# Fitting a nanobody to Cys-tRNA(Pro)/Cys-tRNA(Cys) deacylase

The surface this nanobody covers on Cys-tRNA(Pro)/Cys-tRNA(Cys) deacylase is made largely of loops, with neighbouring pieces of helix and strand. It mixes charged side chains, histidines and hydrophobic patches. The structures and binding effects described here all come from prediction, and none has been measured at the bench.

Target sequence: MAKKKKLKKTLVDQILDKAKIAHESLDFNGLDGELPAGIERSSIFKTLALIGDKTGPLIGIVPITEHLSEKKFAKVSANKKVSMIPQKDLEKTTGYIHGANNPVGIRQRHNFPIYIDQVALEMGQMIVSAGELKRSIRIDSQVLADFVSADFADIKE

Starting nanobody: QVQLVESGGGSAQPGGSLRLSCAVSGSISNIVLMGWFRQAPGKQRELVARILSRSGKTNYADSVKGRFTISRDNGWNTVYLQSNSLKPEDSAVYYCNVLVFYKPTLESDDYWGQGTQVTVSS

Predicted complex (target, then binder):
């Protein structure tokens, strides 16, 4: 019997492994859009890129089941107004296409302010993209925030 | 993809009512949220009301609680905002919004209508 094969590491997995940051590598390929047992949609977070009128680019991270509140985010980030970066401009701003945008890879390339919605602390763990479509990581929320120098705040509707 | 068309905007007197409607068409499976936002000139766009697809739970901005009611039809093809006891402060462009979950990529996106003007006389 052959040994069970390991998942191919994403660049995000490699960055975290090199930093000795505990995480779980997840592969959603071949699931036909169904989530594995033990994973709720609300534990999967989307990484959104915005432009603030005072700060320039900044990052908001909220559950995929929620709206980011532009009003709360503007206040938290000390901007008068924020707006979503159009999908067509995302890759040149963050280095990632829609669906692969993630805080680990963004921090490797940019010093943008990063905010994670405070619900992530209540959950204790969160799932974010690993920088490739259908590849994600599950990680302790505080550990992620520390690693990417993110602040927790109330930024969802 | 998904297209949203608002209707029902217009002028009202203080204390009056308007019923906003939003017709949703296109690829509408896996809608997570439906809602109404508004934007007055020079202001940040803000949530007015939203309804969660699975639970039917609603959320309202404090400024409209007790005056506005969000509702939907069974097919998620139309979402409504019953706007009662209107005030001049409610004057804005009102936008319908849906949040759609994309199973193949495990992500979500917002879709917005073109907006409908609500003007309440001072």
């Amino acid at each position: 019997m052959a040994k069970k094969k390991k998942l191919k590491k994403t660049l995000v997995d490699q960055i975290l492994d090199k930093a000795k940051i505990a995480h779980e590598s997840l592969d959603f390929n071949g699931l036909d859009g169904e989530l594995p047992a033990g994973i709720e949609r609300s534990s999967i977070f989307k990484t959104l890129a915005l432009i603030g009128d005072k700060t320039g680019p900044l990052i908001g991270i909220v559950p995929i089941t929620e709206h980011l509140s532009e009003k709360k985010f503007a206040k938290v980030s000390a901007n008068k107004k924020v707006s979503m970066i159009p999908q067509k401009d995302l890759e040149k701003t963050t280095g990632y296409i829609h669906g692969a945008n993630n805080p680990v890879g963004i921090r490797q390339r940019h010093n943008f302010p990063i905010y994670i919605d405070q619900v992530a602390l209540e959950m204790g763990q969160m799932i974010v993209s690993a920088g490739e479509l259908k590849r994600s990581i599950r990680i302790d929320s505080q550990v992620l925030a520390d690693f990417v120098s993110a602040d927790f705040a109330d930024i969802k509707e | 993809q998904v297209q949203l068309v608002e209707s029902g905007g217009g002028s009202a007197q203080p204390g009056g009512s308007l019923r906003l409607s939003c017709a949703v068409s296109g690829s509408i499976s896996n809608i997570v949220l439906m809602g109404w936002f508004r934007q007055a000139p020079g202001k940040q766009r803000e949530l007015v009301a939203r309804i969660l697809s699975r639970s039917g739970k609603t959320n309202y901005a404090d400024s409209v609680k007790g005056r506005f009611t969000i509702s939907r039809d069974n097919g998620w093809n139309t979402v409504y905002l019953q706007s009662n006891s209107l005030k001049p402060e409610d004057s804005a462009v009102y936008y319908c919004n849906v949040l759609v979950f994309y199973k193949p990529t495990l992500e979500s996106d917002d879709y917005w209508g073109q907006g409908t003007q609500v003007t309440v006389s001072s």

Numbering is sequential along each chain, with no antibody scheme applied. Each candidate makes replacements in the baseline, the best binder so far, and is compared with it.

## Target R41 and the binder's CDR3

What happens when the binder's CDR2 goes from R to K at position 54?

Result: The replacement is predicted to be neutral, and the baseline stays. Binder R54 sits near target R41, positive charge beside positive charge. Lysine keeps that arrangement, so any repulsion probably persists.

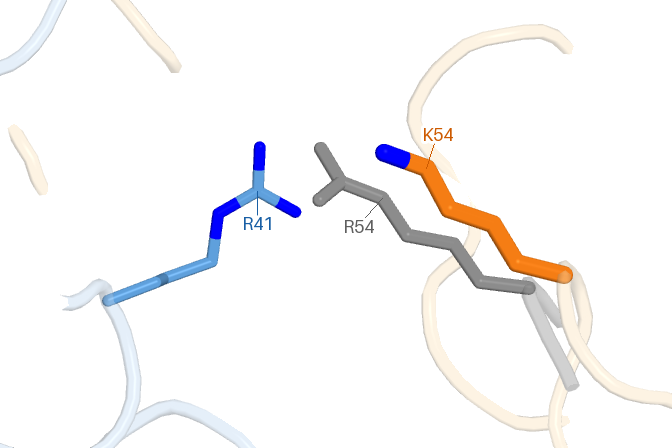
R to K at position 54 beside target R41, with the old side chain gray, the new one orange and target residues blue, as in all the close-ups. Here and below, any dashes link polar atoms that lie close in one sampled model; only those that persist from model to model count as bonds in the text.

How does CDR3 respond to S to T at position 108 together with D to T at position 110?

Result: The pair is predicted to be strongly deleterious. In the baseline, binder S108 hydrogen-bonds to target K46 and the backbone of I64, while binder D110 hydrogen-bonds to target H67. The candidate has no reliable modelled placement. Threonine's extra methyl might crowd position 108, or position 110 might need its carboxylate.

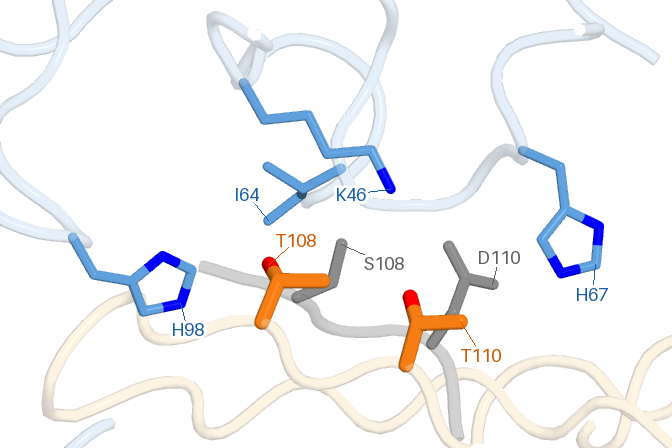
S to T at position 108 and D to T at position 110, overlaid on the baseline pose with target K46, I64, H67 and H98.

Midway along CDR3, what follows from P to T at position 104 and T to V at position 105?

Result: This candidate is predicted to bind more tightly and becomes the baseline. Position 104 only grazes target K134 either way. Binder T105 has no lasting contact, whereas valine rests against target G99 and L133. Elsewhere, binder L99 slips off target T65 and binder L106 off target L35. A methyl in place of a hydroxyl plausibly suits the nonpolar patch, though removing proline could also help by changing the loop's flexibility.

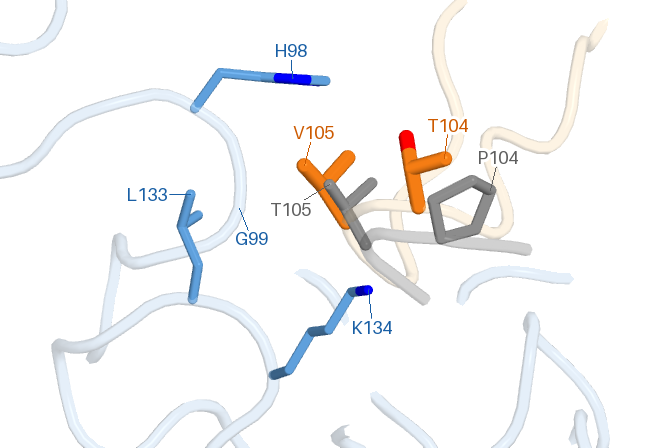
P to T at position 104 and T to V at position 105, with target H98, G99, L133 and K134.

## Around target E66 and H67

What is the effect of L to F at position 99, in CDR3?

Result: The candidate is predicted to bind far more weakly and is set aside. Binder L99 lies against target E66 and H67, and with phenylalanine the model finds no dependable docking. The space may be too confined for a rigid aromatic ring.

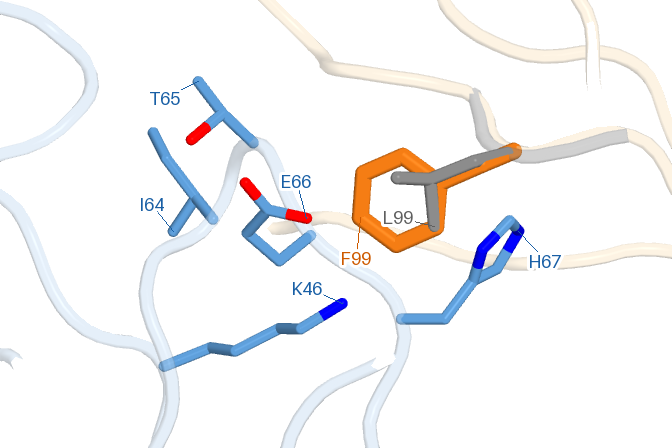
L to F at position 99, overlaid on the baseline pose with target I64, T65, E66 and H67.

What comes of lengthening neighbouring acids, with D to E at positions 109 and 110?

Result: Together they are predicted to be severely deleterious. Binder D109 hydrogen-bonds to target H98, and binder D110 to target H67, but the candidate's placement is uncertain. Since charge is preserved, reach and geometry seem to matter at one or both positions.

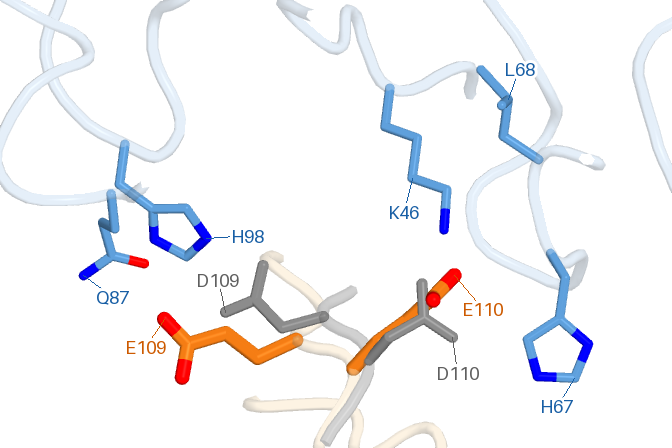
D to E at positions 109 and 110, overlaid on the baseline pose with target K46, H67, Q87 and H98.

Back in CDR2, how does R to K at position 50 fare?

Result: The lysine version is predicted to bind more weakly, so the baseline keeps arginine. Binder R50 forms a salt bridge with target E66, hydrogen-bonds to H67 and leans on E157. Lysine retains the bridge and bonds to the E157 backbone, but loses H67. Arginine's broad, flat tip probably serves these partners better.

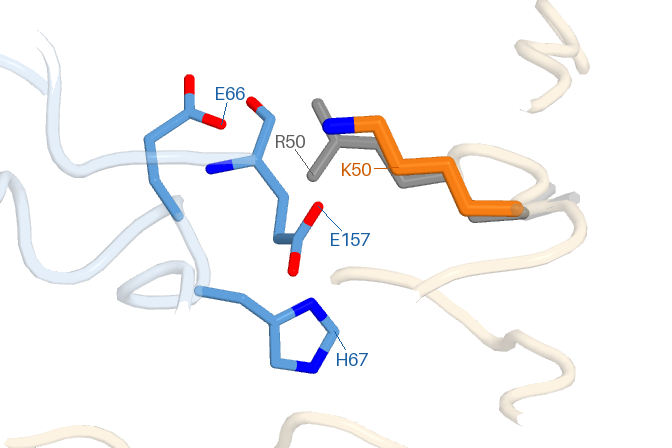
R to K at position 50, with target E66, H67 and E157.

What about combining R to K at position 50, L to F at position 99 and L to E at position 106?

Result: The combination is predicted to be highly deleterious. The baseline uses these positions to meet target E66, H67, E157 and F28, while the candidate yields no trustworthy complex. The replacement at 99 does similar damage alone, so we learn little about putting glutamate at 106.

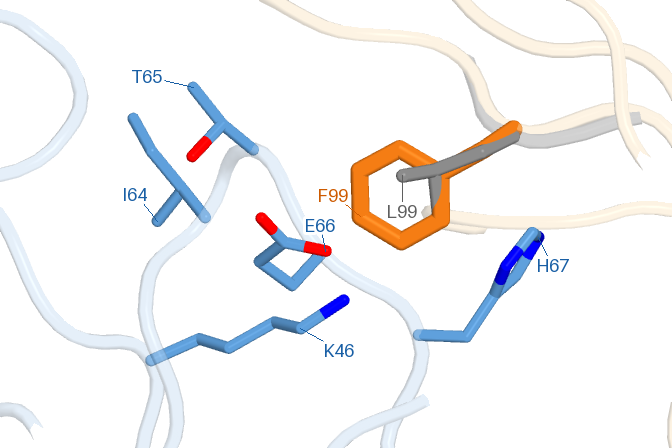
L to F at position 99, overlaid on the baseline pose with target K46, I64, E66 and H67.

## The target stretch from F28 to R41

Where does L to Y at position 106, in CDR3, lead?

Result: It is predicted to be beneficial and is carried forward. Leucine touches only target F28. Tyrosine also covers G33 and L35 and hydrogen-bonds to the backbone of G33 and E34. Binder V32 now meets target T65, and binder K103 meets target D32. A ring tipped with a hydroxyl appears well matched to a loop offering both nonpolar surface and exposed backbone.

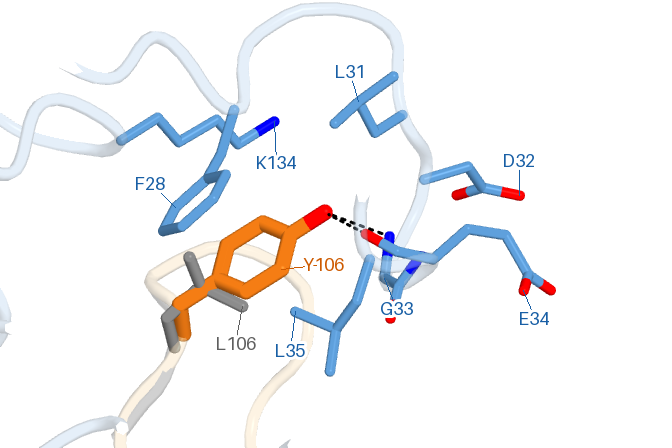
L to Y at position 106, with target F28, G33, E34 and L35.

How do N to D at position 30, in CDR1, and Y to R at position 102, in CDR3, work together?

Result: The candidate is predicted to bind more tightly, and both replacements enter the baseline. Neither original residue holds a stable contact. Binder D30 now makes a salt bridge with target R41, while binder R102 remains unengaged and binder L99 loses touch with target H67. The new charge pairing is a plausible cause, although neither replacement is tested alone.

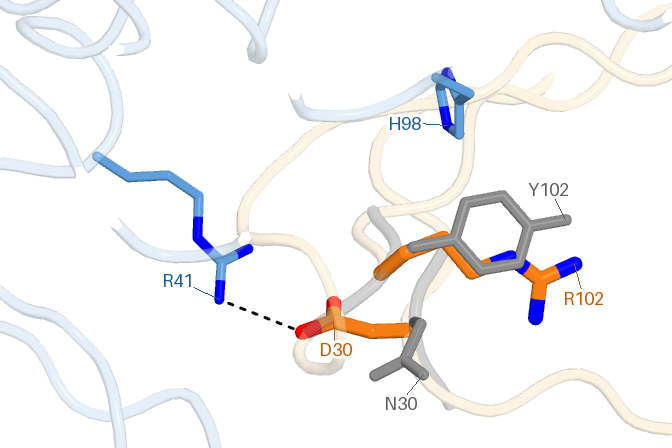
N to D at position 30 and Y to R at position 102, with target R41 and H98.

## CDR3 beside target H98 and G99

What do V to N at position 105 and D to N at position 109 bring?

Result: This pair is predicted to be strongly deleterious. In the current baseline, binder V105 only brushes target H98, G99, L133 and K134, while binder D109 hydrogen-bonds to H98. The candidate cannot be positioned with confidence. Asparagine makes position 105 polar and removes the charge at 109, and either could be responsible.

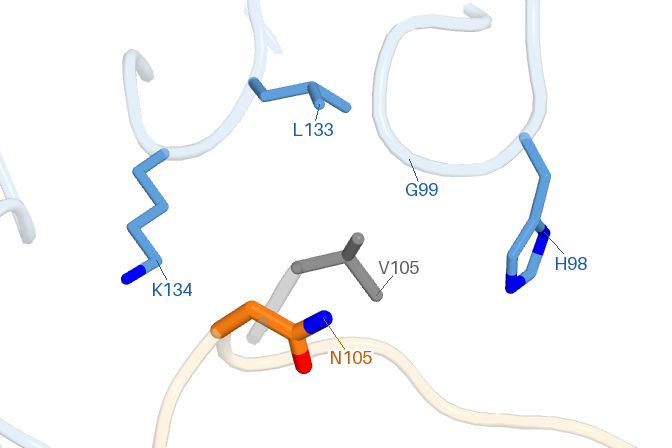
V to N at position 105, overlaid on the baseline pose with target H98, G99, L133 and K134.

What happens with L to E at position 99, V to F at position 105 and S to T at position 108?

Result: The candidate is predicted to bind much more weakly, with no credible docked structure. It puts an acid where binder L99 touches target E66, adds bulk near target G99, and branches the serine that bonds to target K46 and I64. Repulsion and crowding are both possible explanations.

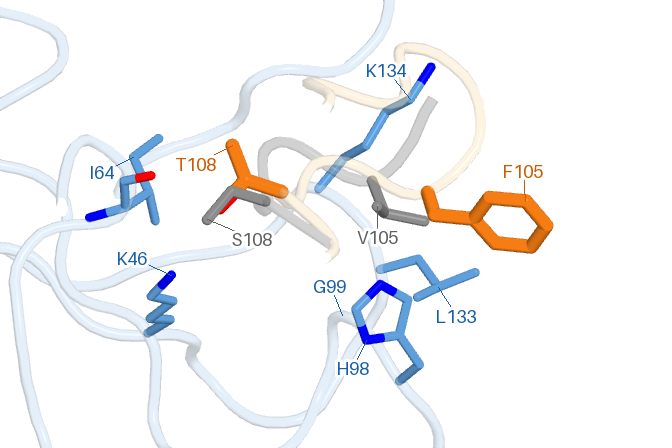
V to F at position 105 and S to T at position 108, overlaid on the baseline pose with target K46, I64, G99 and L133.

How does the binder take L to I at position 33 in CDR1, plus N to D at position 97 and E to L at position 107 in CDR3?

Result: The set is predicted to be beneficial and forms the new baseline. Binder I33 still rests on target H67, and binder D97 keeps the hydrogen bond to it. At position 107, glutamate lies against target K46 and H98, whereas leucine lies against K46 and G99. Binder V105 also settles onto G99. Better nonpolar packing may contribute, as may an acid beside the histidine, but their shares are unknown.

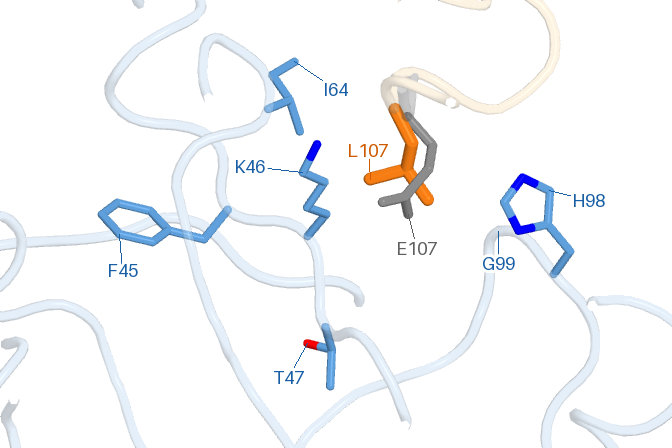
E to L at position 107, with target K46, I64, H98 and G99.

What is the outcome of D to E at position 30 with F to W at position 101?

Result: The pair is predicted to be neutral and is not kept. Glutamate preserves the salt bridge to target R41, and tryptophan covers target R41 and I64 as phenylalanine does. Binder L99 gains target T65, and the backbone of binder T104 bonds to target K134. Meanwhile binder K103 leaves target D32, and binder V105 leaves target G99. These shifts may cancel.

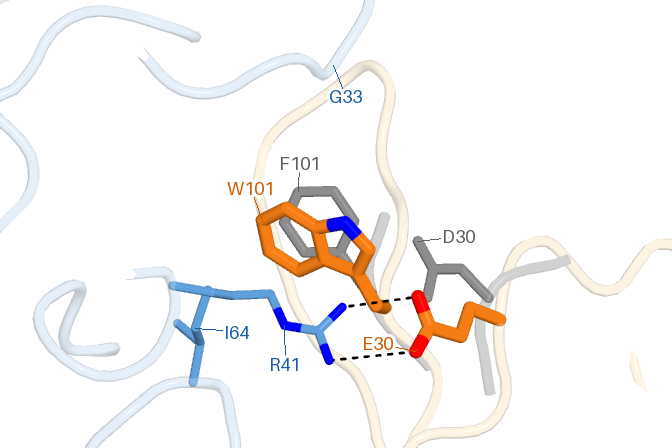
D to E at position 30 and F to W at position 101, with target G33, R41 and I64.

And L to I at position 99 alongside D to G at position 109?

Result: This candidate is predicted to bind far more weakly. Isoleucine keeps leucine's contacts with target E66 and H67, but glycine gives up the hydrogen bond to target H98. Binder D110 also loses its bond to target H67, and binder V105 its contact with target G99, although binder D97 gains packing on H67. Glycine may loosen this part of CDR3, but isoleucine's branching cannot be excluded as a cause.

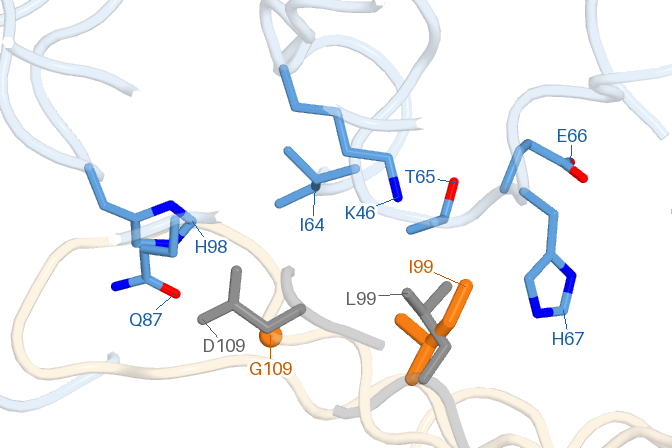
L to I at position 99 and D to G at position 109, with target E66, H67 and H98.

## The target loop at D32 and G33

What follows from K to F at position 103 and D to T at position 109?

Result: The replacements are predicted to be deleterious, and the baseline stands. Binder K103 forms a salt bridge with target D32, whereas phenylalanine only touches neighbouring G33. Threonine at 109 just skims target H98 without aspartate's hydrogen bond, and binder V105 comes away from target G99. Either lost polar interaction could account for the decline.

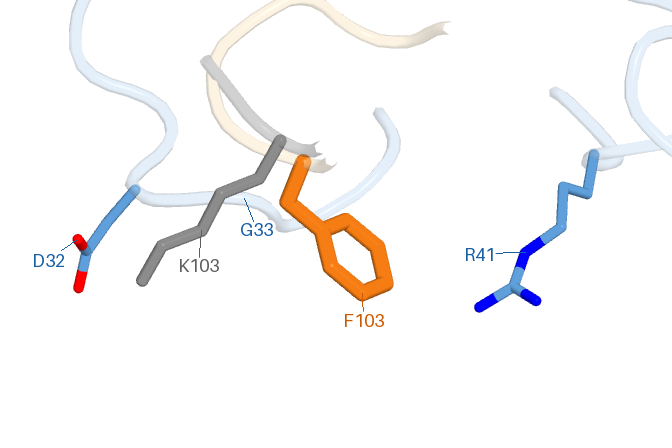
K to F at position 103, with target D32, G33 and R41.

How does R to K at position 54 fare when paired with Y to F at position 106?

Result: The candidate is predicted to bind more weakly and is not adopted. Binder K54 has no persistent target contact. Phenylalanine keeps tyrosine's packing and adds target L31 and I44, but loses the backbone hydrogen bonds to G33 and E34. Binder V32 also loses target T65, and binder K103 loses target D32. Because the replacement at 54 is neutral in the starting design, the missing hydroxyl is the likelier cause.

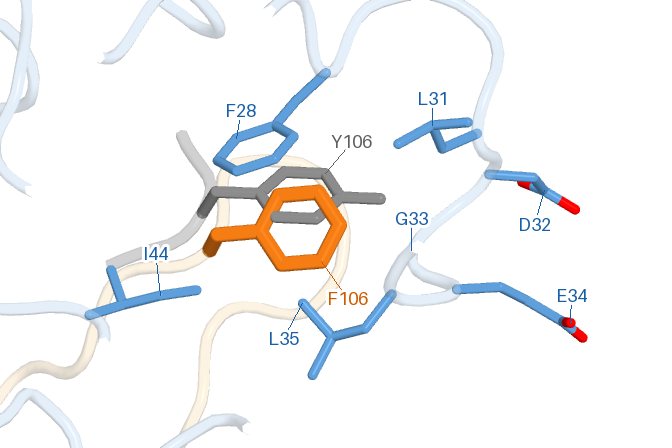
Y to F at position 106, with target F28, L31, G33, E34, L35 and I44.

## The whole interface

The best design is the baseline established by the replacements at positions 33, 97 and 107. It also carries D30, R102, T104, V105 and Y106. It is predicted to bind far more tightly than the starting nanobody, with a confidently modelled interface.

Final nanobody: QVQLVESGGGSAQPGGSLRLSCAVSGSISDIVIMGWFRQAPGKQRELVARILSRSGKTNYADSVKGRFTISRDNGWNTVYLQSNSLKPEDSAVYYCDVLVFRKTVYLSDDYWGQGTQVTVSS

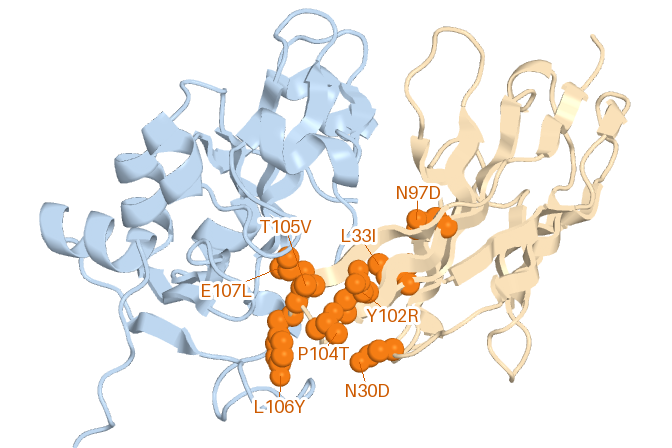
The final complex, with the target pale blue, the binder pale orange and side chains that differ from the start as orange spheres.

What does this target want from a binder? The predictions favor a CDR3 that keeps S108 against target K46 and I64, D109 against H98, and D110 against H67. Every candidate altering these binder positions fares worse, though always with another replacement present. Binder L99 and R50 suit the surface at target E66 and H67, and binder Y106 offers both a ring and a hydroxyl to the target loop from F28 to L35.

The favored design also has aliphatic residues at 105 and 107 near target G99, an acid at 30 and an aromatic at 101 by target R41, and lysine at 103 facing target D32. Binder I33 and D97 flank target H67. Framework residues Q44, R45 and E46 meet target E70 and K71, but are never varied.

The predictions argue against phenylalanine at 99, lysine at 50 and, less directly, removing the hydroxyl at 106 or disturbing positions 108 to 110. Even a replacement that preserves charge can be costly when the interface depends on a side chain's length and shape.